The target was a HIRAN domain-containing protein from Novosphingobium.

Target sequence: MPVILDRATRPGAAPINADLLPVPGGETRFLFLHGKGEFRHEIVRTSHYQPELKAIAGNGDALRRKHECIATLDLDEDHTNSRGDVTVTIDEVVIGYCPRTLTTQFREWLKRWHLSHAMVKCSAVIVTVVDRSGGNGPNYRVKIDIELPFRMTVE

Starting minibinder sequence: KIKPTFDEFMELAMPYRAELKELVKNGGSMRELIAEVMKKLPEYDKASLAGFGGILYRAIKDEIAEEEQ

Modelled complex:
Amino acid sequence: MPVILDRATRPGAAPINADLLPVPGGETRFLFLHGKGEFRHEIVRTSHYQPELKAIAGNGDALRRKHECIATLDLDEDHTNSRGDVTVTIDEVVIGYCPRTLTTQFREWLKRWHLSHAMVKCSAVIVTVVDRSGGNGPNYRVKIDIELPFRMTVE
Amino acid sequence: KIKPTFDEFMELAMPYRAELKELVKNGGSMRELIAEVMKKLPEYDKASLAGFGGILYRAIKDEIAEEEQ
Repeated sequence: MPVILDRATRPGAAPINADLLPVPGGETRFLFLHGKGEFRHEIVRTSHYQPELKAIAGNGDALRRKHECIATLDLDEDHTNSRGDVTVTIDEVVIGYCPRTLTTQFREWLKRWHLSHAMVKCSAVIVTVVDRSGGNGPNYRVKIDIELPFRMTVE
Repeated sequence: KIKPTFDEFMELAMPYRAELKELVKNGGSMRELIAEVMKKLPEYDKASLAGFGGILYRAIKDEIAEEEQ
């Protein structure tokens, strides 16, 4: 087990970020949460990450208002139980957090299977909002495509 | 070969959960648990079983640690 995995460990538990083992030949696989292409869950607090979202989506897609990508979700029992939030990253950069209702579903999933932590991926879209705000409104919004009940596979 | 979802895997593993827990209590490694899972579920995609088996191993380790408190 890499030492980095222990940094996320709570007492008496090992981190799940090593739960996808390399297959013979060196490939690493991951857990993927599937959706139906509806992108119905909006990521919150993206207003704090507008420069990051611009760097990911803005310059390569000037006439398209949507940038399709993969998000990584850091599911943590302590955070889902203690009013914390599920951290969302794109390209290894934090860009926001899951909405409370989705966080509640992740908490119940972790409890059901006795998991302290899981790191999973899903489809996401960064939506460019062309808007004249009265100040510092966000230019980018993020939605993720996850169906309920969760359909998760090894990818 | 069949690729299960996570929930399907955990349900498939349920009949063997006690046996797998004893394996881990007796010092069995994650690799050894995954090998046993593959033996019990030969019709399923090996990469899926390895990935989900790793998660099952961690869940079992957490259960054992909680019991020892």

Everything said here about binding, structures and outcomes alike, was computed rather than measured.

The first design, A47W/R58W, scored far below the starting binder. Both positions lay in the binder's helix 3, where A47 had rested against target R29 and R58 had grazed target P15. With the tryptophans, no reliable complex was predicted. Their bulk may have been hard to accommodate, but neither could be blamed alone.

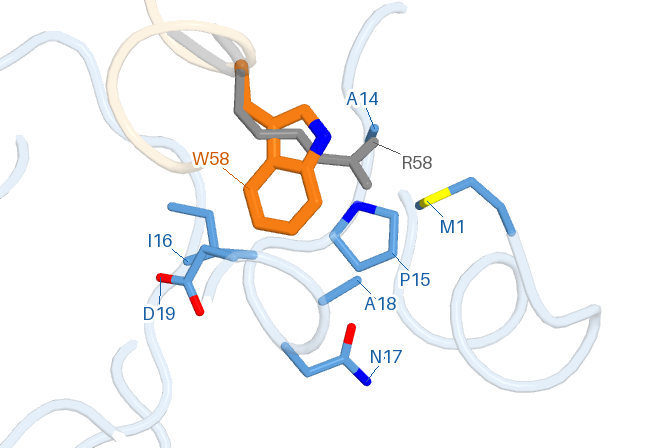
R58W laid onto the earlier pose near target P15 and I16, with the old side chain gray, the new one orange and target residues blue. Dashes in these pictures mark polar contacts in a single prediction; only those that persist from model to model count as bonds in the text.

R58S/D62P, also in helix 3, was predicted to weaken binding. S58 had no consistent partner, and P62 met target H117, whereas D62 had brushed target H114. The binder shifted, and its F6 gained nonpolar contacts but lost a backbone hydrogen bond to target M152. Losing the arginine or straining the helix with proline could each have contributed.

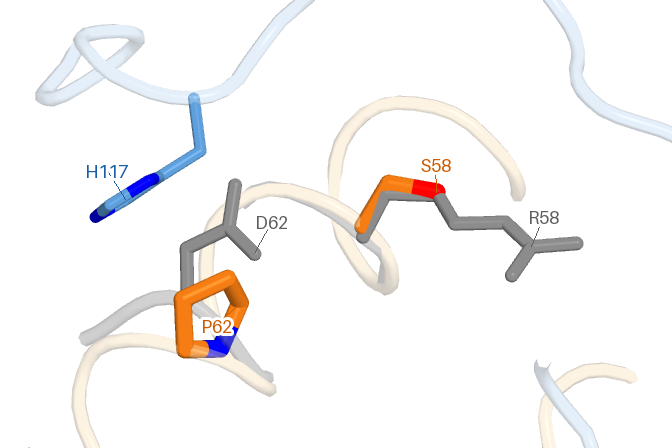
R58S/D62P near target H117, with the old binder laid onto the new pose.

G51E was expected to reduce affinity sharply. The helix 3 glycine had lain just within reach of target L20 and V154, and the glutamate variant could not be placed with confidence. Burying a charge among such nonpolar neighbours was probably costly.

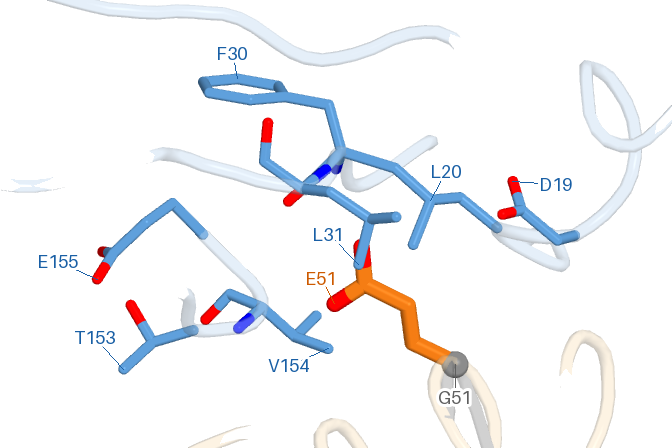
G51E overlaid on the earlier pose, among target D19, L20, L31 and V154.

I55A underperformed badly in silico. From helix 3, the isoleucine had nestled against target I16, L31 and L115, while alanine left the binding arrangement uncertain. A lone methyl group was probably too small to cover this hydrophobic patch.

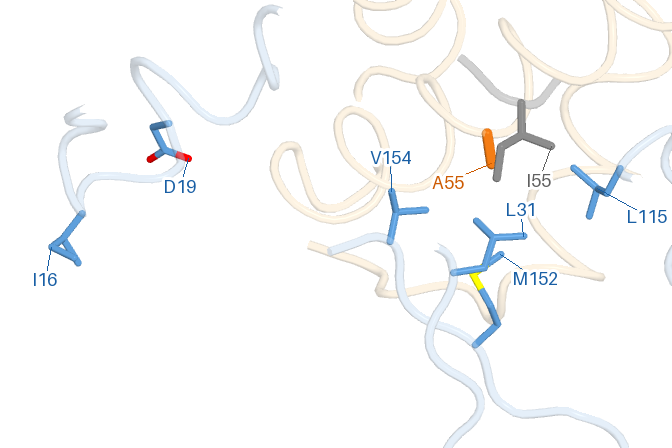
I55A with target I16, L31 and L115.

R58I scored below the incumbent, still the starting binder. The faint contact with target P15 disappeared, and I58 found no lasting replacement. The binder shifted, with the same contact changes elsewhere as in R58S/D62P, suggesting that removing the arginine was enough to move it.

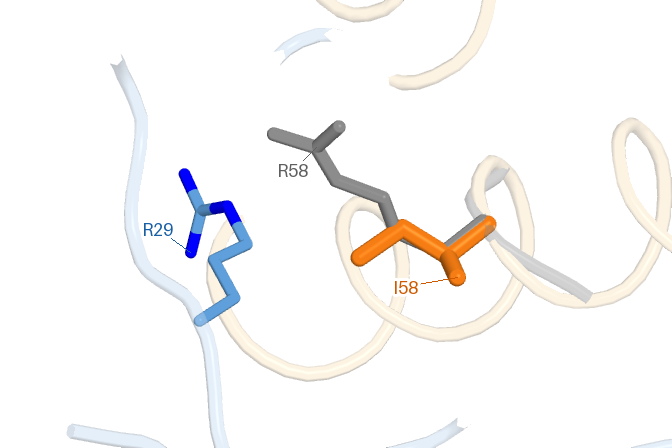
R58I near target R29, with the old binder superimposed on the new pose.

In helix 1, F6Y was expected to hurt greatly. F6 had pressed against target W109 and W113 while its backbone hydrogen-bonded to that of target M152. Tyrosine gave no dependable complex, perhaps because its added hydroxyl lacked room or a polar partner.

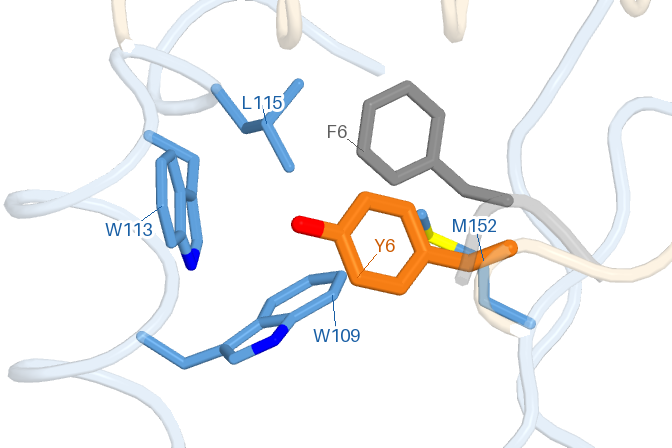
F6Y beside target W109, W113, L115 and M152.

D62E was predicted to strengthen binding and became the incumbent. Like the aspartate, the longer glutamate only grazed target H114, so its own contacts did not explain the gain. The binder did settle differently: its F52 traded target L31 for M152, and its I55 and A59 both reached target W113. That repacking may have supplied the benefit.

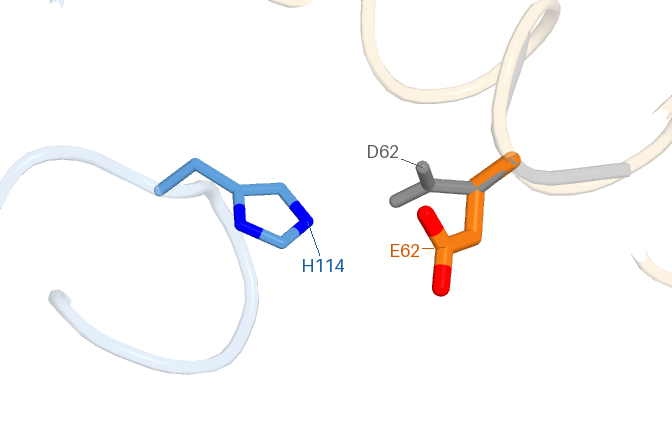
D62E near target H114, with the old binder laid onto the new pose.

K3H, in the binder's N-terminal loop, scored far below the new incumbent. K3 had formed a salt bridge with target E155, and the histidine variant had no trustworthy placement. A shorter, mostly neutral side chain would replace that pairing poorly, though this did not establish the cause of so large a drop.

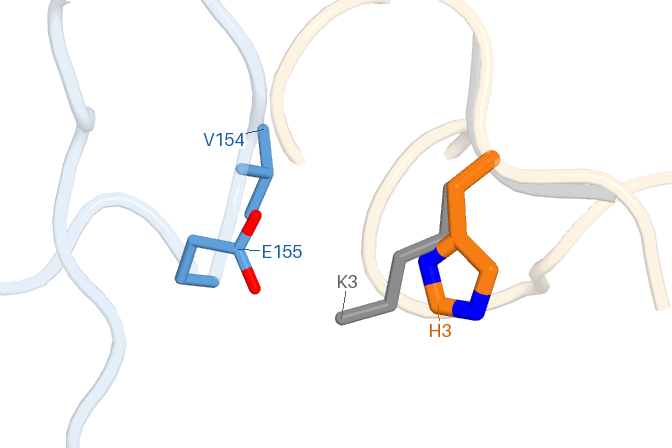
K3H overlaid on the earlier pose, beside target V154 and E155.

The neighbouring edit P4I was expected to reduce affinity. Proline and isoleucine alike only skimmed target M152 and T153, but binder M10 lost its contact with target W113. Proline's rigid ring may have helped to position the start of helix 1.

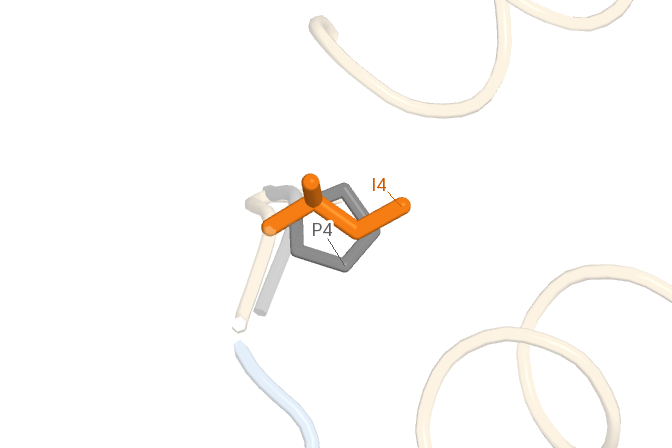
P4I, with no target residue close enough to be drawn.

R58M underperformed by a wide margin in silico. In the incumbent, R58 had leaned on target P2, whereas M58 merely brushed target R29 in a different binding arrangement. Methionine kept much of arginine's length, hinting that the charged tip mattered, although no salt bridge was seen there.

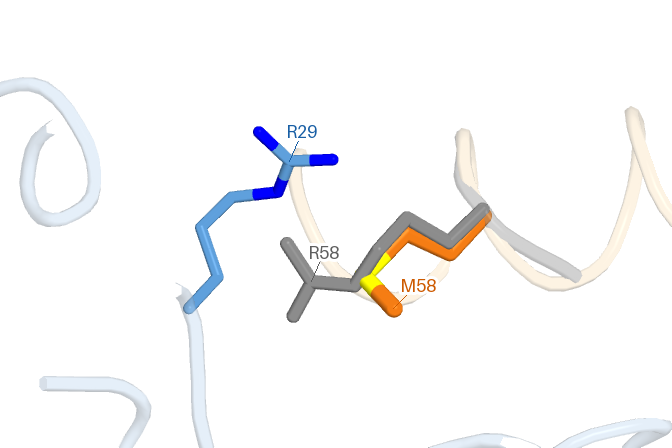
R58M near target R29, with the old binder superimposed on the new pose.

I34E/A47S was predicted to weaken binding severely. In the incumbent, I34 of helix 2 had no stable target contact, while A47 lay against target R29. The variant yielded no convincing complex. Both edits added polarity, which could have disturbed the binder's own packing or the interface, but their effects were not separated.

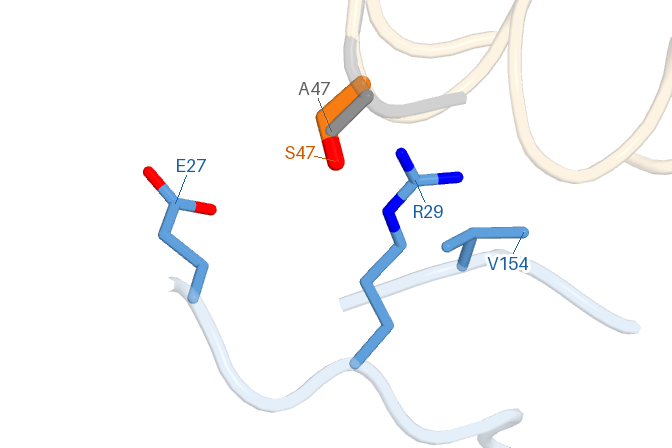
A47S with target E27, R29 and V154.

The design M38Y/S48W scored far below the incumbent. In helix 2, Y38 picked up a marginal contact with target P24, where M38 had no steady partner. In helix 3, W48 lost serine's light touch on target V154. The binder shifted, regaining target L31 through I55 but parting its K3, A47 and I55 from target E155, R29 and W113, respectively. The added bulk apparently displaced more than it contributed.

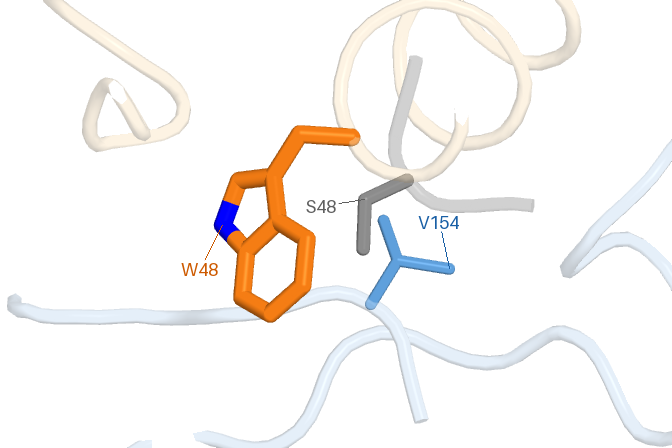
S48W beside target V154.

A59D, in helix 3, was expected to hurt substantially. A59 had sat against target W113. The aspartate instead touched target L115 and hydrogen-bonded to the backbone of target S116 and H117, with the binder docked differently. Those new bonds seemingly did not make up for leaving the old arrangement.

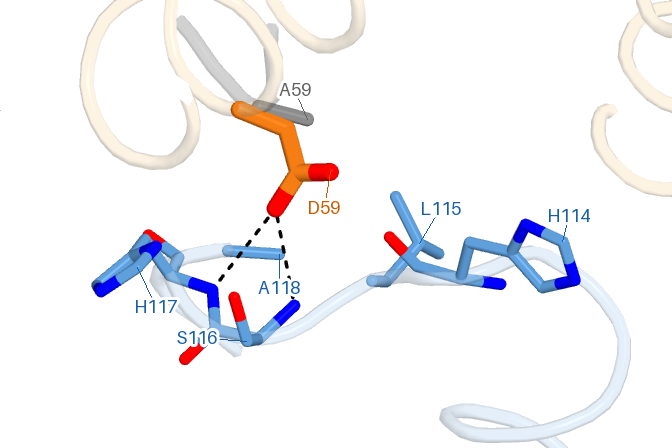
A59D near target L115, S116 and H117, with the old binder laid onto the new pose.

F6Y, now on the D62E background, again underperformed heavily in silico. Phenylalanine had contacted target W109, W113 and M152, and tyrosine once more left the complex unresolved. The repeat supported the inference that this site tolerated the hydroxyl poorly.

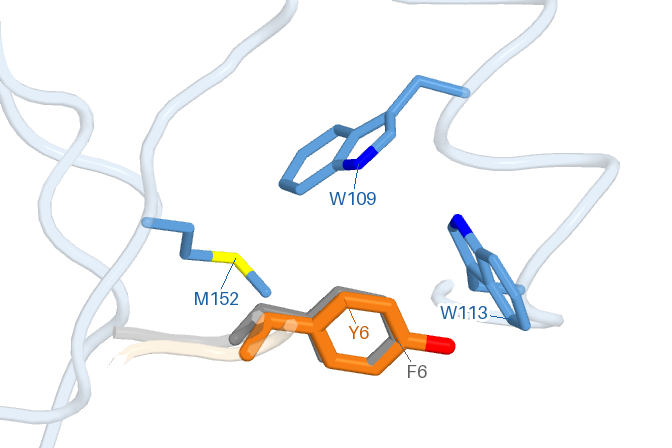
F6Y among target W109, W113 and M152.

G51V was expected to enhance affinity and joined D62E in the incumbent. Valine fitted against target V154, which glycine had hardly reached. Elsewhere, binder E62 gained a hydrogen bond to target H114, while binder A59 eased away from target W113. A compact hydrophobic group plausibly filled space where glutamate's charge had been unwelcome.

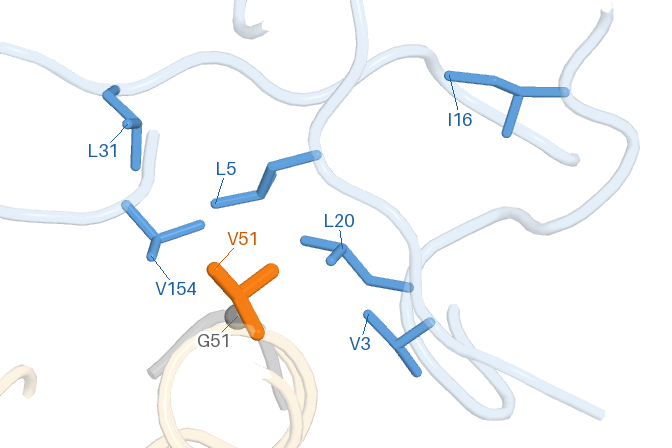
G51V with target I16, L20, L31 and V154.

L12A/A59D outperformed that incumbent in silico, and both edits were carried forward. Position 12, in helix 1, had no persistent target contact before or after. D59 formed a salt bridge with target R112 and rested on target W113, which A59 had only grazed. This charge pairing was a plausible source of the gain, yet A59D had scored poorly earlier. V51, A12 or both may have allowed the aspartate to sit differently, so neither new edit could take sole credit.

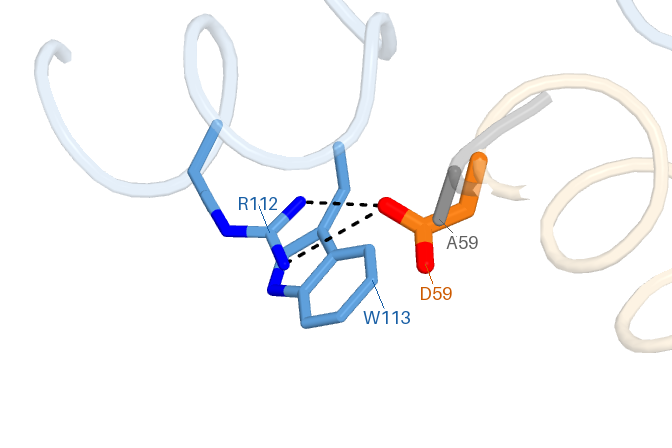
A59D beside target R112 and W113.

K3F scored about level with the incumbent and was not kept. The salt bridge to target E155 vanished, and F3 found no regular partner. Binder E62 gained packing against target H114, while binder F6, I55 and R58 lost contact with target M152, L115 and H114, respectively. The bridge thus seemed dispensable here, making its loss a doubtful explanation for K3H.

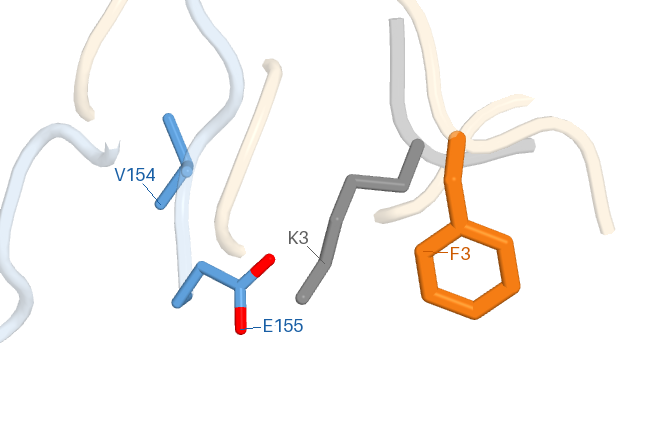
K3F near target V154 and E155.

K3T/V51H was predicted to weaken binding. T3 gave up the bridge to target E155 for glancing contacts with target T153 and V154. H51 still met target V154, but the binder shifted. Since K3F had been tolerated, the larger, more polar histidine was a reasonable suspect, though it was never tested alone.

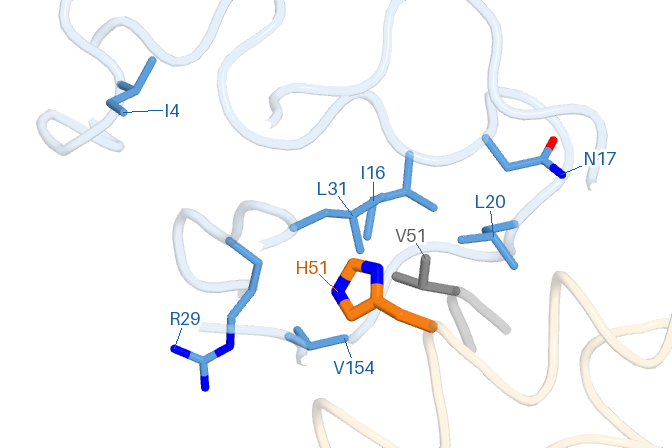
V51H among target I16, L20, L31 and V154.

The best design overall carried L12A/G51V/A59D/D62E and scored far above the start, with a confidently predicted interface.

Its sequence: KIKPTFDEFMEAAMPYRAELKELVKNGGSMRELIAEVMKKLPEYDKASLAVFGGILYRDIKEEIAEEEQ

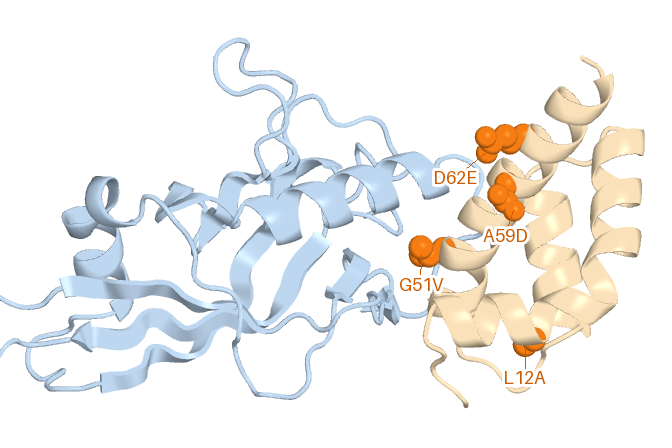
The whole final complex, with the target pale blue, the binder pale orange and side chains that differ from the start as orange spheres.

Against this target, the predictions favored a closely fitted hydrophobic centre. Binder F6 and M10 covered target W113, with F6 also pairing its backbone with target M152. Binder F52 lay along target M152, T153 and V154, and binder I55 against target W113 and L115. Among the residues tried, the binder did best with phenylalanine at 6, a compact nonpolar valine at 51 and the larger isoleucine at 55.

Around that centre, the predictions favored charged binder residues: R58 and E62 beside target H114, and D59 against target R112, though D59 was favored only alongside V51 and A12. They disfavored a hydroxyl at binder position 6, a negative charge at 51, a truncated side chain at 55, histidine at 3, and the tested replacements of P4 and R58. Designs that put tryptophan in place of the binder's small A47 or S48 also fared poorly, although each carried a second edit.